The target is a BACK domain-containing protein from Oikopleura dioica.

Target sequence: MRNAKHCLGLYKNQPTSVGCYKWNHQKAETLSATGWIALPDHPKRISDHSLVGLENQSMLLIGGADYGNWGAAQTGIWQLKDENWNQIGELMQANNHGSAIYIGRSIYYFGHVSKAIQRLDFNETEEFQNVEEIGNQRVNNYLPVLFQTVSNYGSH

Starting nanobody, numbered sequentially along the chain: QVQLVESGGGVVQPGRSLRLSCAASGSIFNIGIVGWYRQAPGKQRELVASIVFSDGGLNYADSVKGRFTISRDNSKNTMYLQMNSLKPEDTAVYYCYALKKERRPDGRPYARNYWGQGTQVTVSS

Backbone model:
Amino acid sequence: MRNAKHCLGLYKNQPTSVGCYKWNHQKAETLSATGWIALPDHPKRISDHSLVGLENQSMLLIGGADYGNWGAAQTGIWQLKDENWNQIGELMQANNHGSAIYIGRSIYYFGHVSKAIQRLDFNETEEFQNVEEIGNQRVNNYLPVLFQTVSNYGSH
Amino acid sequence: QVQLVESGGGVVQPGRSLRLSCAASGSIFNIGIVGWYRQAPGKQRELVASIVFSDGGLNYADSVKGRFTISRDNSKNTMYLQMNSLKPEDTAVYYCYALKKERRPDGRPYARNYWGQGTQVTVSS
């Protein structure tokens, strides 16, 4: 069974699932006070991606595996904003099972396919600017489970 | 370095069409994504349409689907946005952009966006 922890994130500060259903890897839903509310399907049959909530009322979907293409590791940096999915960037290395940490104006992405550490940089309004490989993960089995932080910069 | 120059903006009546062009010059290799953003007065810049080179994927803002078409002519290093059935809410400065994959002097891979100067589109009766 797929690791469901990669399919949960925050969108507009609500718990949000994307690709959590085994038979519908495109389905997206957000949890309001009155229950789950449908969001637009993600354009790909996606799993093992990372979700990162932004303060600008959007959520990123980073990397993953495309079930519509034999599980191919993805480079995509997708944004859900105004109930619409768009690819806004690409990782330098395709990756899945990623851990992502949002610190300052940067997201640090650690995946399992490529051990490169990839840093995504954003400007003061959380507009995507660039991505860079900044080093390599340690080659061991104790890669820490990184907590996902909601960016405090979006409250500006 | 990549230079991007937009053209084709103007003032048109609702329901009419415009075609925007973006000519790319300079170091245009290793581009991963090309597309258009727009910024209306008092709003943040938003994605309109893009082409992902790696898989040919197309992205469109929901508000323009079915009306706008992004395309490119690689022989001219030019990208186009065909805008049909224009509405007053399409009024904005339109920017073309390109995400280009590069390397730092020490060999580390990175990618960054390059932007054009923008072209004004005004839809009013």

All structures and binding effects described here are computed, and none has been measured.

The first step is Gly32Arg + Val52Ile. In the binder, Gly32 of CDR1 only grazes the target's Glu90, while Val52 of CDR2 rests against its Gln87. Should the binder carry both substitutions, its affinity is predicted to fall sharply. No reliable binding pose emerges, so neither substitution can be singled out. The starting design remains the incumbent.

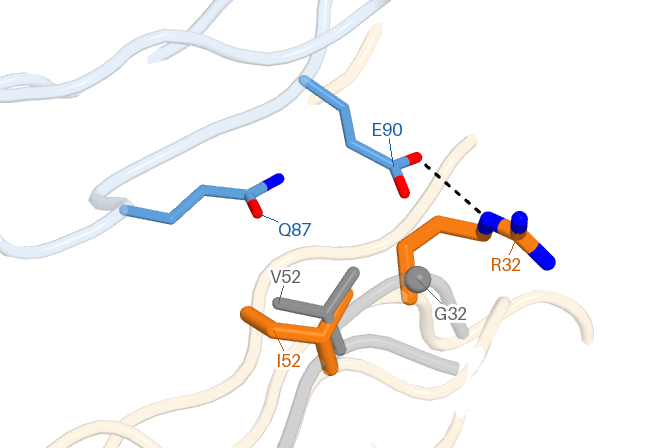
Gly32Arg + Val52Ile near Gln87 and Glu90, with old side chains gray, new ones orange and target residues blue. Only one of the repeated predictions is pictured each time, with dashes for its possible hydrogen bonds; only those that persist from model to model count as bonds in the text.

Next comes Ala111Trp in CDR3, where the alanine forms a backbone-to-backbone hydrogen bond with the target's Val131. The variant is predicted to perform worse than the incumbent, and its placement is uncertain. Backbone pairing requires a close approach, which a bulky indole may obstruct. Ala111 stays.

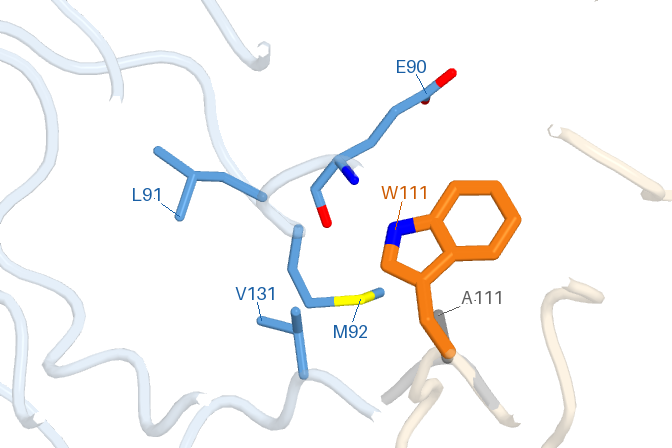
Ala111Trp beside the target's Glu90, Leu91, Met92 and Val131.

Lys101Arg alters a CDR3 residue that forms a salt bridge with the target's Glu90 and lies against its Met92. Applied to this binder, it yields predicted binding equivalent to the incumbent's. Arginine keeps these interactions and adds hydrogen bonds to the target backbone at Leu91 and Met92. Either long cation apparently meets the main need here, and the substitution is not adopted.

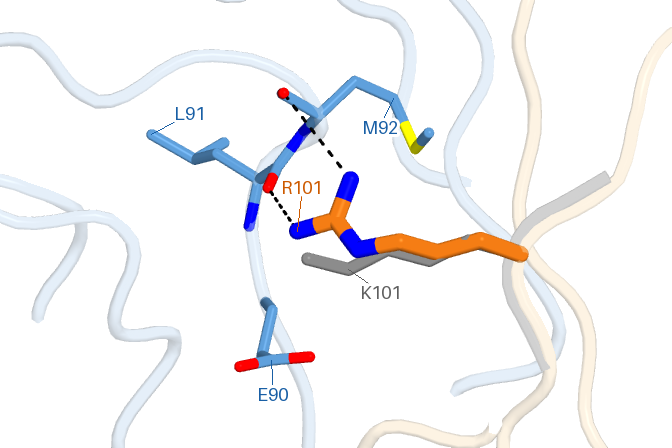
Lys101Arg with the target's Glu90, Leu91 and Met92.

The following step pairs Lys101Arg + Pro109Lys. Lys101 engages Glu90 and Met92 as before, while Pro109, also in CDR3, touches the target's Met92 and Glu133 and pairs with the Glu133 backbone. With both in place, affinity is expected to rise. Arg101 retains the salt bridge, Lys109 preserves the proline's contacts and adds a backbone hydrogen bond to Glu133, and the binder's Ala111 now reaches Met92. Since Lys101Arg alone was neutral, Pro109Lys probably makes the difference, perhaps because lysine has the backbone NH that proline lacks. Both are carried forward.

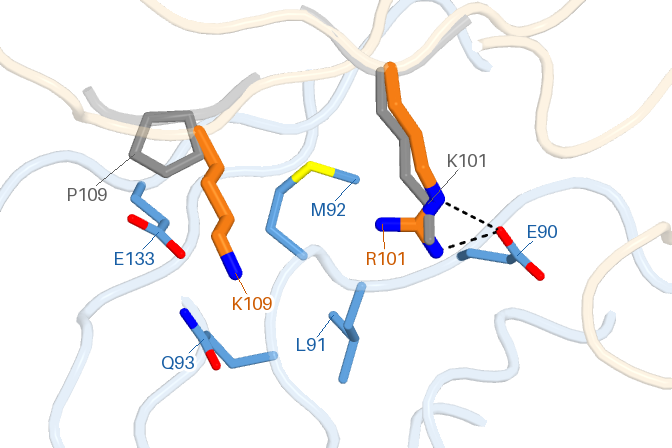
Lys101Arg + Pro109Lys around the target's Glu90, Met92 and Glu133.

Tyr110Asp replaces a CDR3 ring that leans on the target's Glu132. Against the target, this variant is predicted to perform far worse than the incumbent. It finds no dependable pose, plausibly because a carboxylate is repelled by the glutamate next to it. Tyr110 is retained.

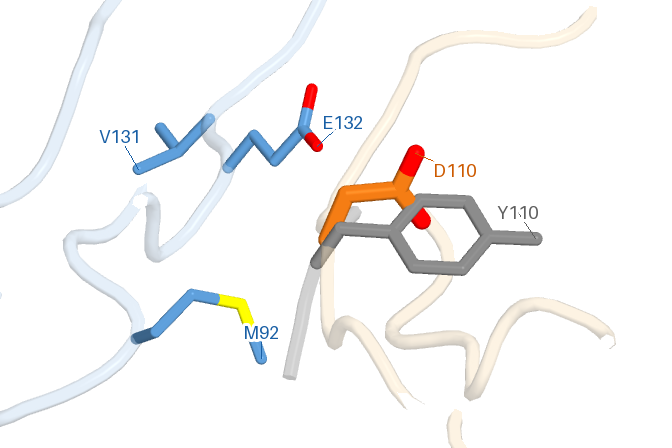
Tyr110Asp near the target's Met92, Val131 and Glu132.

Leu99Phe changes a CDR3 side chain in contact with the target's Gly89 and Phe128. It yields a binder modelled as tighter. Phenylalanine keeps those partners and extends to Glu90 and Val131, and the binder's Ile33 picks up Gln87. The larger ring seems to fill a mostly nonpolar hollow, outweighing the loss of the binder's Arg45 salt bridge to Glu127 and of hydrogen bonds from its Asn59 and Tyr60. Phe99 joins the incumbent.

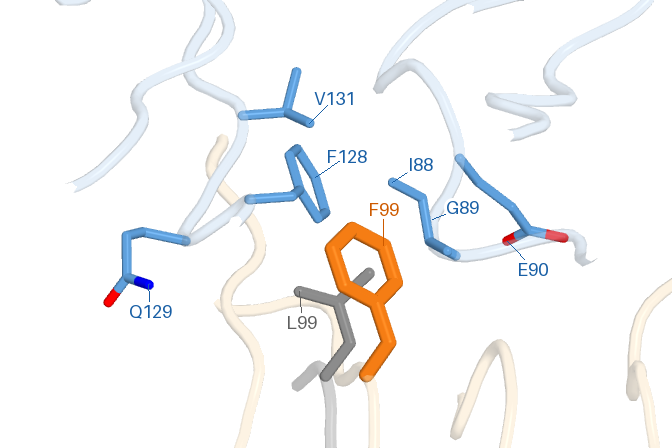
Leu99Phe among the target's Gly89, Glu90, Phe128 and Val131.

A broader step tries Ile33Val + Ser54Val + Asp55Phe + Arg101Lys. Ile33 of CDR1 covers the target's Gln87 and Gly89. In CDR2, Ser54 hydrogen-bonds to Glu90 and Asp55 forms a salt bridge with the target's Lys44. Arg101 engages Glu90, Met92 and the Leu91 backbone. Should the binder carry this set, its predicted affinity drops steeply. No credible pose remains. Trimming a nonpolar contact while removing polar ones may be too much at once, but the cause cannot be isolated, and all are discarded.

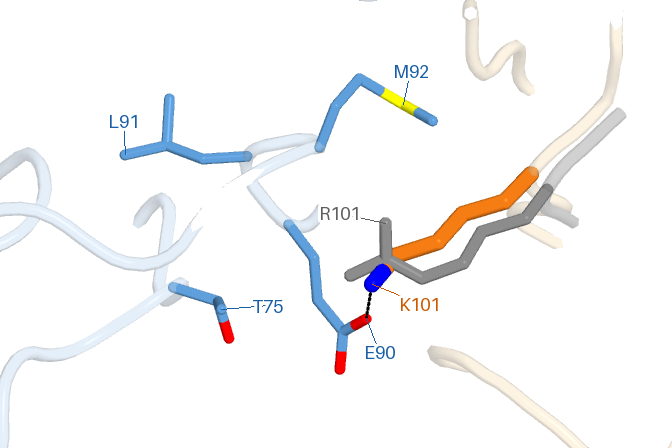
Arg101Lys, one substitution of this set, near the target's Glu90, Leu91 and Met92.

Gly32Arg now returns alone, at the glycine that skims the target's Glu90. The variant is predicted to perform worse than the incumbent. Arginine does form a salt bridge with Glu90, and the binder's Arg45 regains Glu127. However, the binder's Tyr97 loses a hydrogen bond to the Ile88 backbone, its Asn113 stops resting on Gln129, and its Glu46 comes near the like-charged Asp82 of the target. Making room for arginine may shift the whole binder, costing more than the new ion pair returns. Gly32 stays.

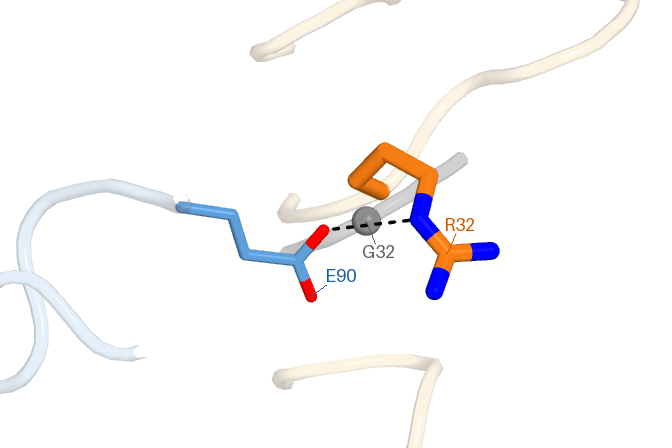
Gly32Arg and the target's Glu90.

Arg108Gly removes a CDR3 side chain that forms a salt bridge with the target's Glu132. Applied to the incumbent, it yields a looser binder in the prediction. Glycine makes no lasting contact, and the binder's Ala111 slips off Met92. The loop probably loses a hold on this acidic stretch and becomes more mobile, so Arg108 is kept.

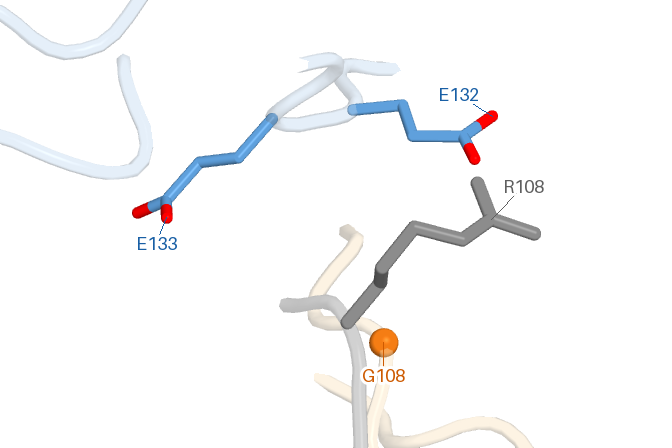
Gly substitution of Arg108 beside the target's Glu132 and Glu133.

Gly57Tyr introduces a side chain at a CDR2 position with no stable target contact. Should the binder carry it, affinity is predicted to rise. The tyrosine settles against the target's Pro43 and Trp78, both good partners for an aromatic ring, and this added surface may explain the gain. The binder's Arg45 and Tyr60 also recover their bonds to Glu127 and Asn84, although its Ser54 releases Glu90 and its Glu46 approaches Asp82. Tyr57 is carried forward.

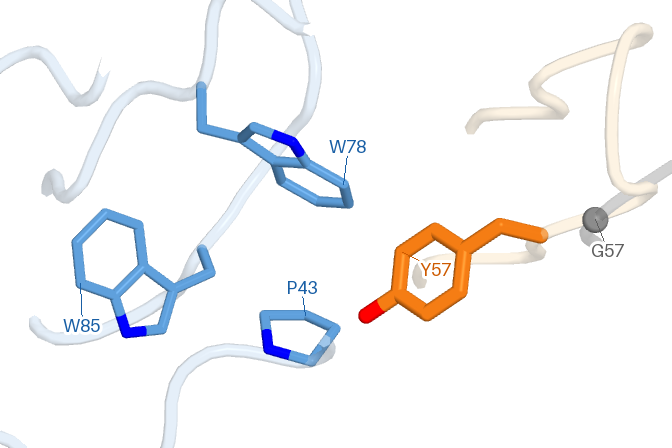
Gly57Tyr with the target's Pro43, Trp78 and Trp85.

Tyr110Lys revisits the ring resting on the target's Glu132. This variant is expected to perform on par with the incumbent. Lysine lies along Glu132 and also touches the target's Asn130, without forming a salt bridge. Taken with the aspartate result, this suggests that the position needs no ring but tolerates a short, acidic side chain poorly. The incumbent is unchanged.

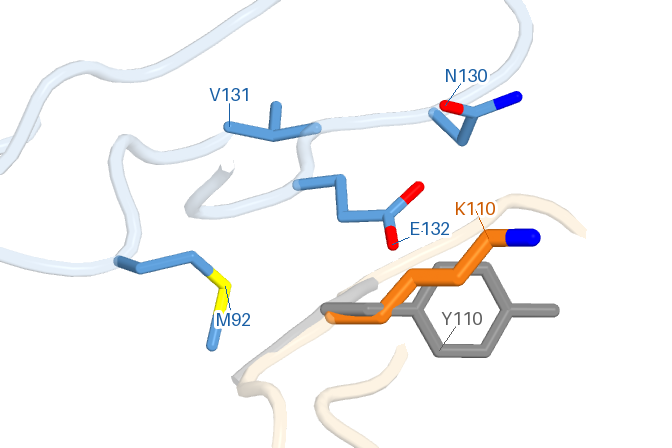
Tyr110Lys near the target's Asn130 and Glu132.

Another step combines Val52Leu + Asp55Asn + Tyr110Lys + Asn113Ile. Val52 touches the target's Gln87, Asp55 pairs with Lys44, and Tyr110 sits on Glu132. Asn113 of CDR3 hydrogen-bonds to the target backbone at Phe128 and, through its own backbone, at Gln129. Together, the substitutions yield a binder predicted to be tighter.

Leu52 and Lys110 keep their predecessors' partners, while Asn55 loses contact. Ile113 preserves the backbone pairing and lays its nonpolar side chain against Phe128 and Gln129. Elsewhere, the binder's Arg108 trades its Glu132 salt bridge for contact with Glu133 and the Ile134 backbone, and its Tyr57 leaves Pro43 and Trp78. The isoleucine's packing is a plausible source of the gain, but only Tyr110Lys has been tried alone, so credit stays with the set, which enters the incumbent whole.

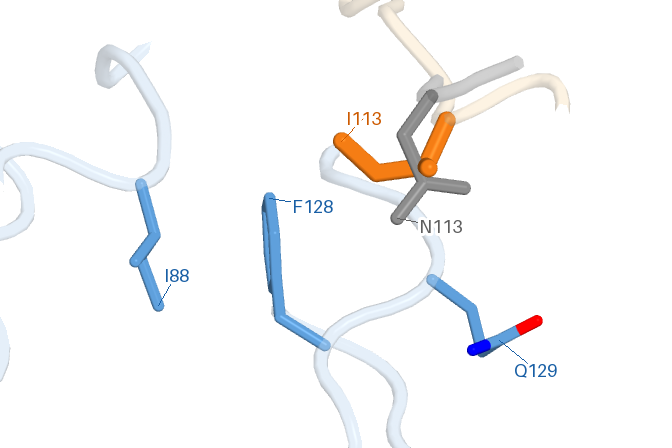
Asn113Ile, one substitution of this set, by the target's Ile88, Phe128 and Gln129.

In Ile33Asn + Lys110Met, the outgoing isoleucine spans the target's Gln87, Ile88 and Gly89, and the lysine touches Glu132. With this pair, predicted affinity falls a long way. Met110 still meets Glu132, whereas Asn33 exchanges all its packing for a hydrogen bond to the Gln87 backbone. Losing nonpolar cover over that strand is a likely cause, though the methionine may share responsibility. Neither is adopted.

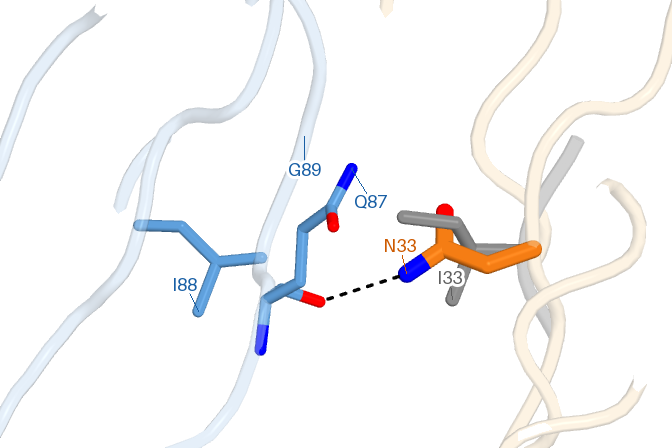
Ile33Asn over the target's Gln87, Ile88 and Gly89.

Phe99Asn replaces the ring lodged among the target's Gly89, Glu90, Phe128 and Val131. The variant is predicted to perform far worse than the incumbent, and no trustworthy pose is found. A small polar amide presumably cannot fill a hollow that suits leucine and suits phenylalanine better. Phe99 stays.

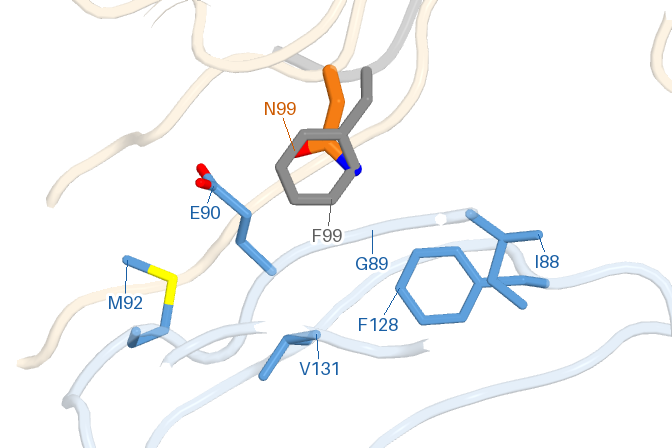
Phe99Asn amid the target's Gly89, Glu90, Phe128 and Val131.

Arg108Thr + Ala111Arg relocates a positive charge within CDR3. Arg108 contacts the target's Glu133 and the Ile134 backbone, while Ala111 touches Met92 and pairs with Val131. Applied to this binder, the pair yields much looser predicted binding. Thr108 merely rests on Glu132. Arg111 keeps the alanine's contacts and adds a salt bridge to Glu90 and a hydrogen bond to the Leu91 backbone, yet the binder's Ile33 loses Ile88, and its Ser50 and Asn59 lose hydrogen bonds to Asn86 and Asn84. Shortening 108 and enlarging 111 each fared poorly earlier, so both may contribute. The incumbent stands.

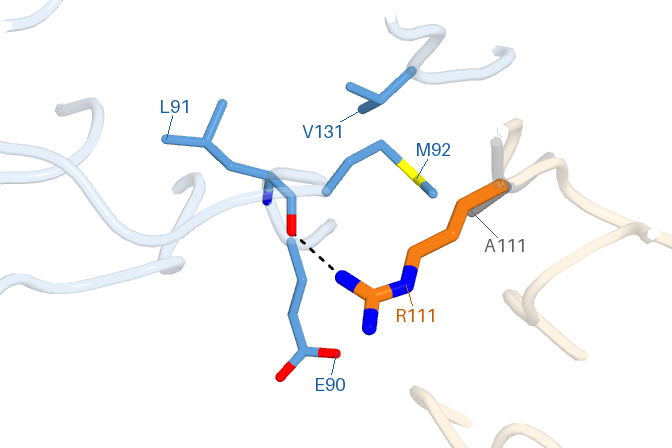
Ala111Arg, one substitution of this pair, near the target's Glu90, Leu91, Met92 and Val131.

The best design overall carries Val52Leu + Asp55Asn + Gly57Tyr + Leu99Phe + Lys101Arg + Pro109Lys + Tyr110Lys + Asn113Ile. It is predicted to bind far better than the starting nanobody, with a confidently modelled interface.

Final sequence: QVQLVESGGGVVQPGRSLRLSCAASGSIFNIGIVGWYRQAPGKQRELVASILFSNGYLNYADSVKGRFTISRDNSKNTMYLQMNSLKPEDTAVYYCYAFKRERRPDGRKKARIYWGQGTQVTVSS

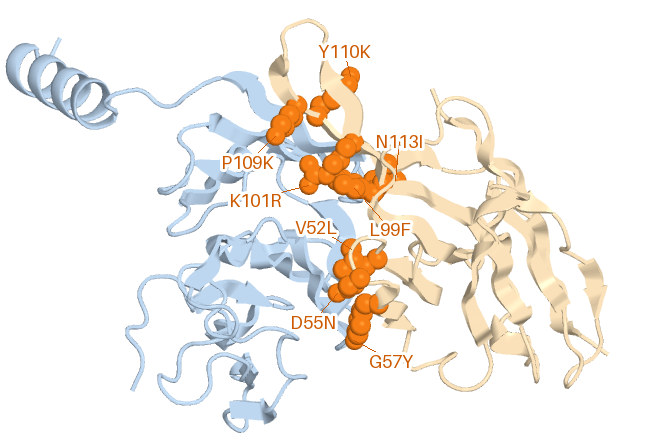
The final complex, with the target pale blue, the binder pale orange and side chains that differ from the start as orange spheres.

The predictions favor a binder that pairs its CDR3 backbone, at positions 109, 111 and 113, with the target strand from Gln129 to Glu133, and covers the stretch from Gln87 to Gly89 with nonpolar side chains. Phenylalanine at binder position 99 is the best-supported anchor, with isoleucine at 33 and 113 and leucine at 52 completing the packing. Tyrosine is favored at 57, although its contacts do not persist. The target's Glu90, Glu132 and Glu133 suit long cations at binder positions 101, 104 and 108. Lysine appears preferable to proline at 109, and tyrosine or lysine serves at 110.

The predictions argue against aspartate at 110, a small polar residue at 99 and probably 33, a shortened side chain at 108, and bulk at 32 or 111. Even on this acidic surface, an extra salt bridge is not expected to help if it disturbs the surrounding fit.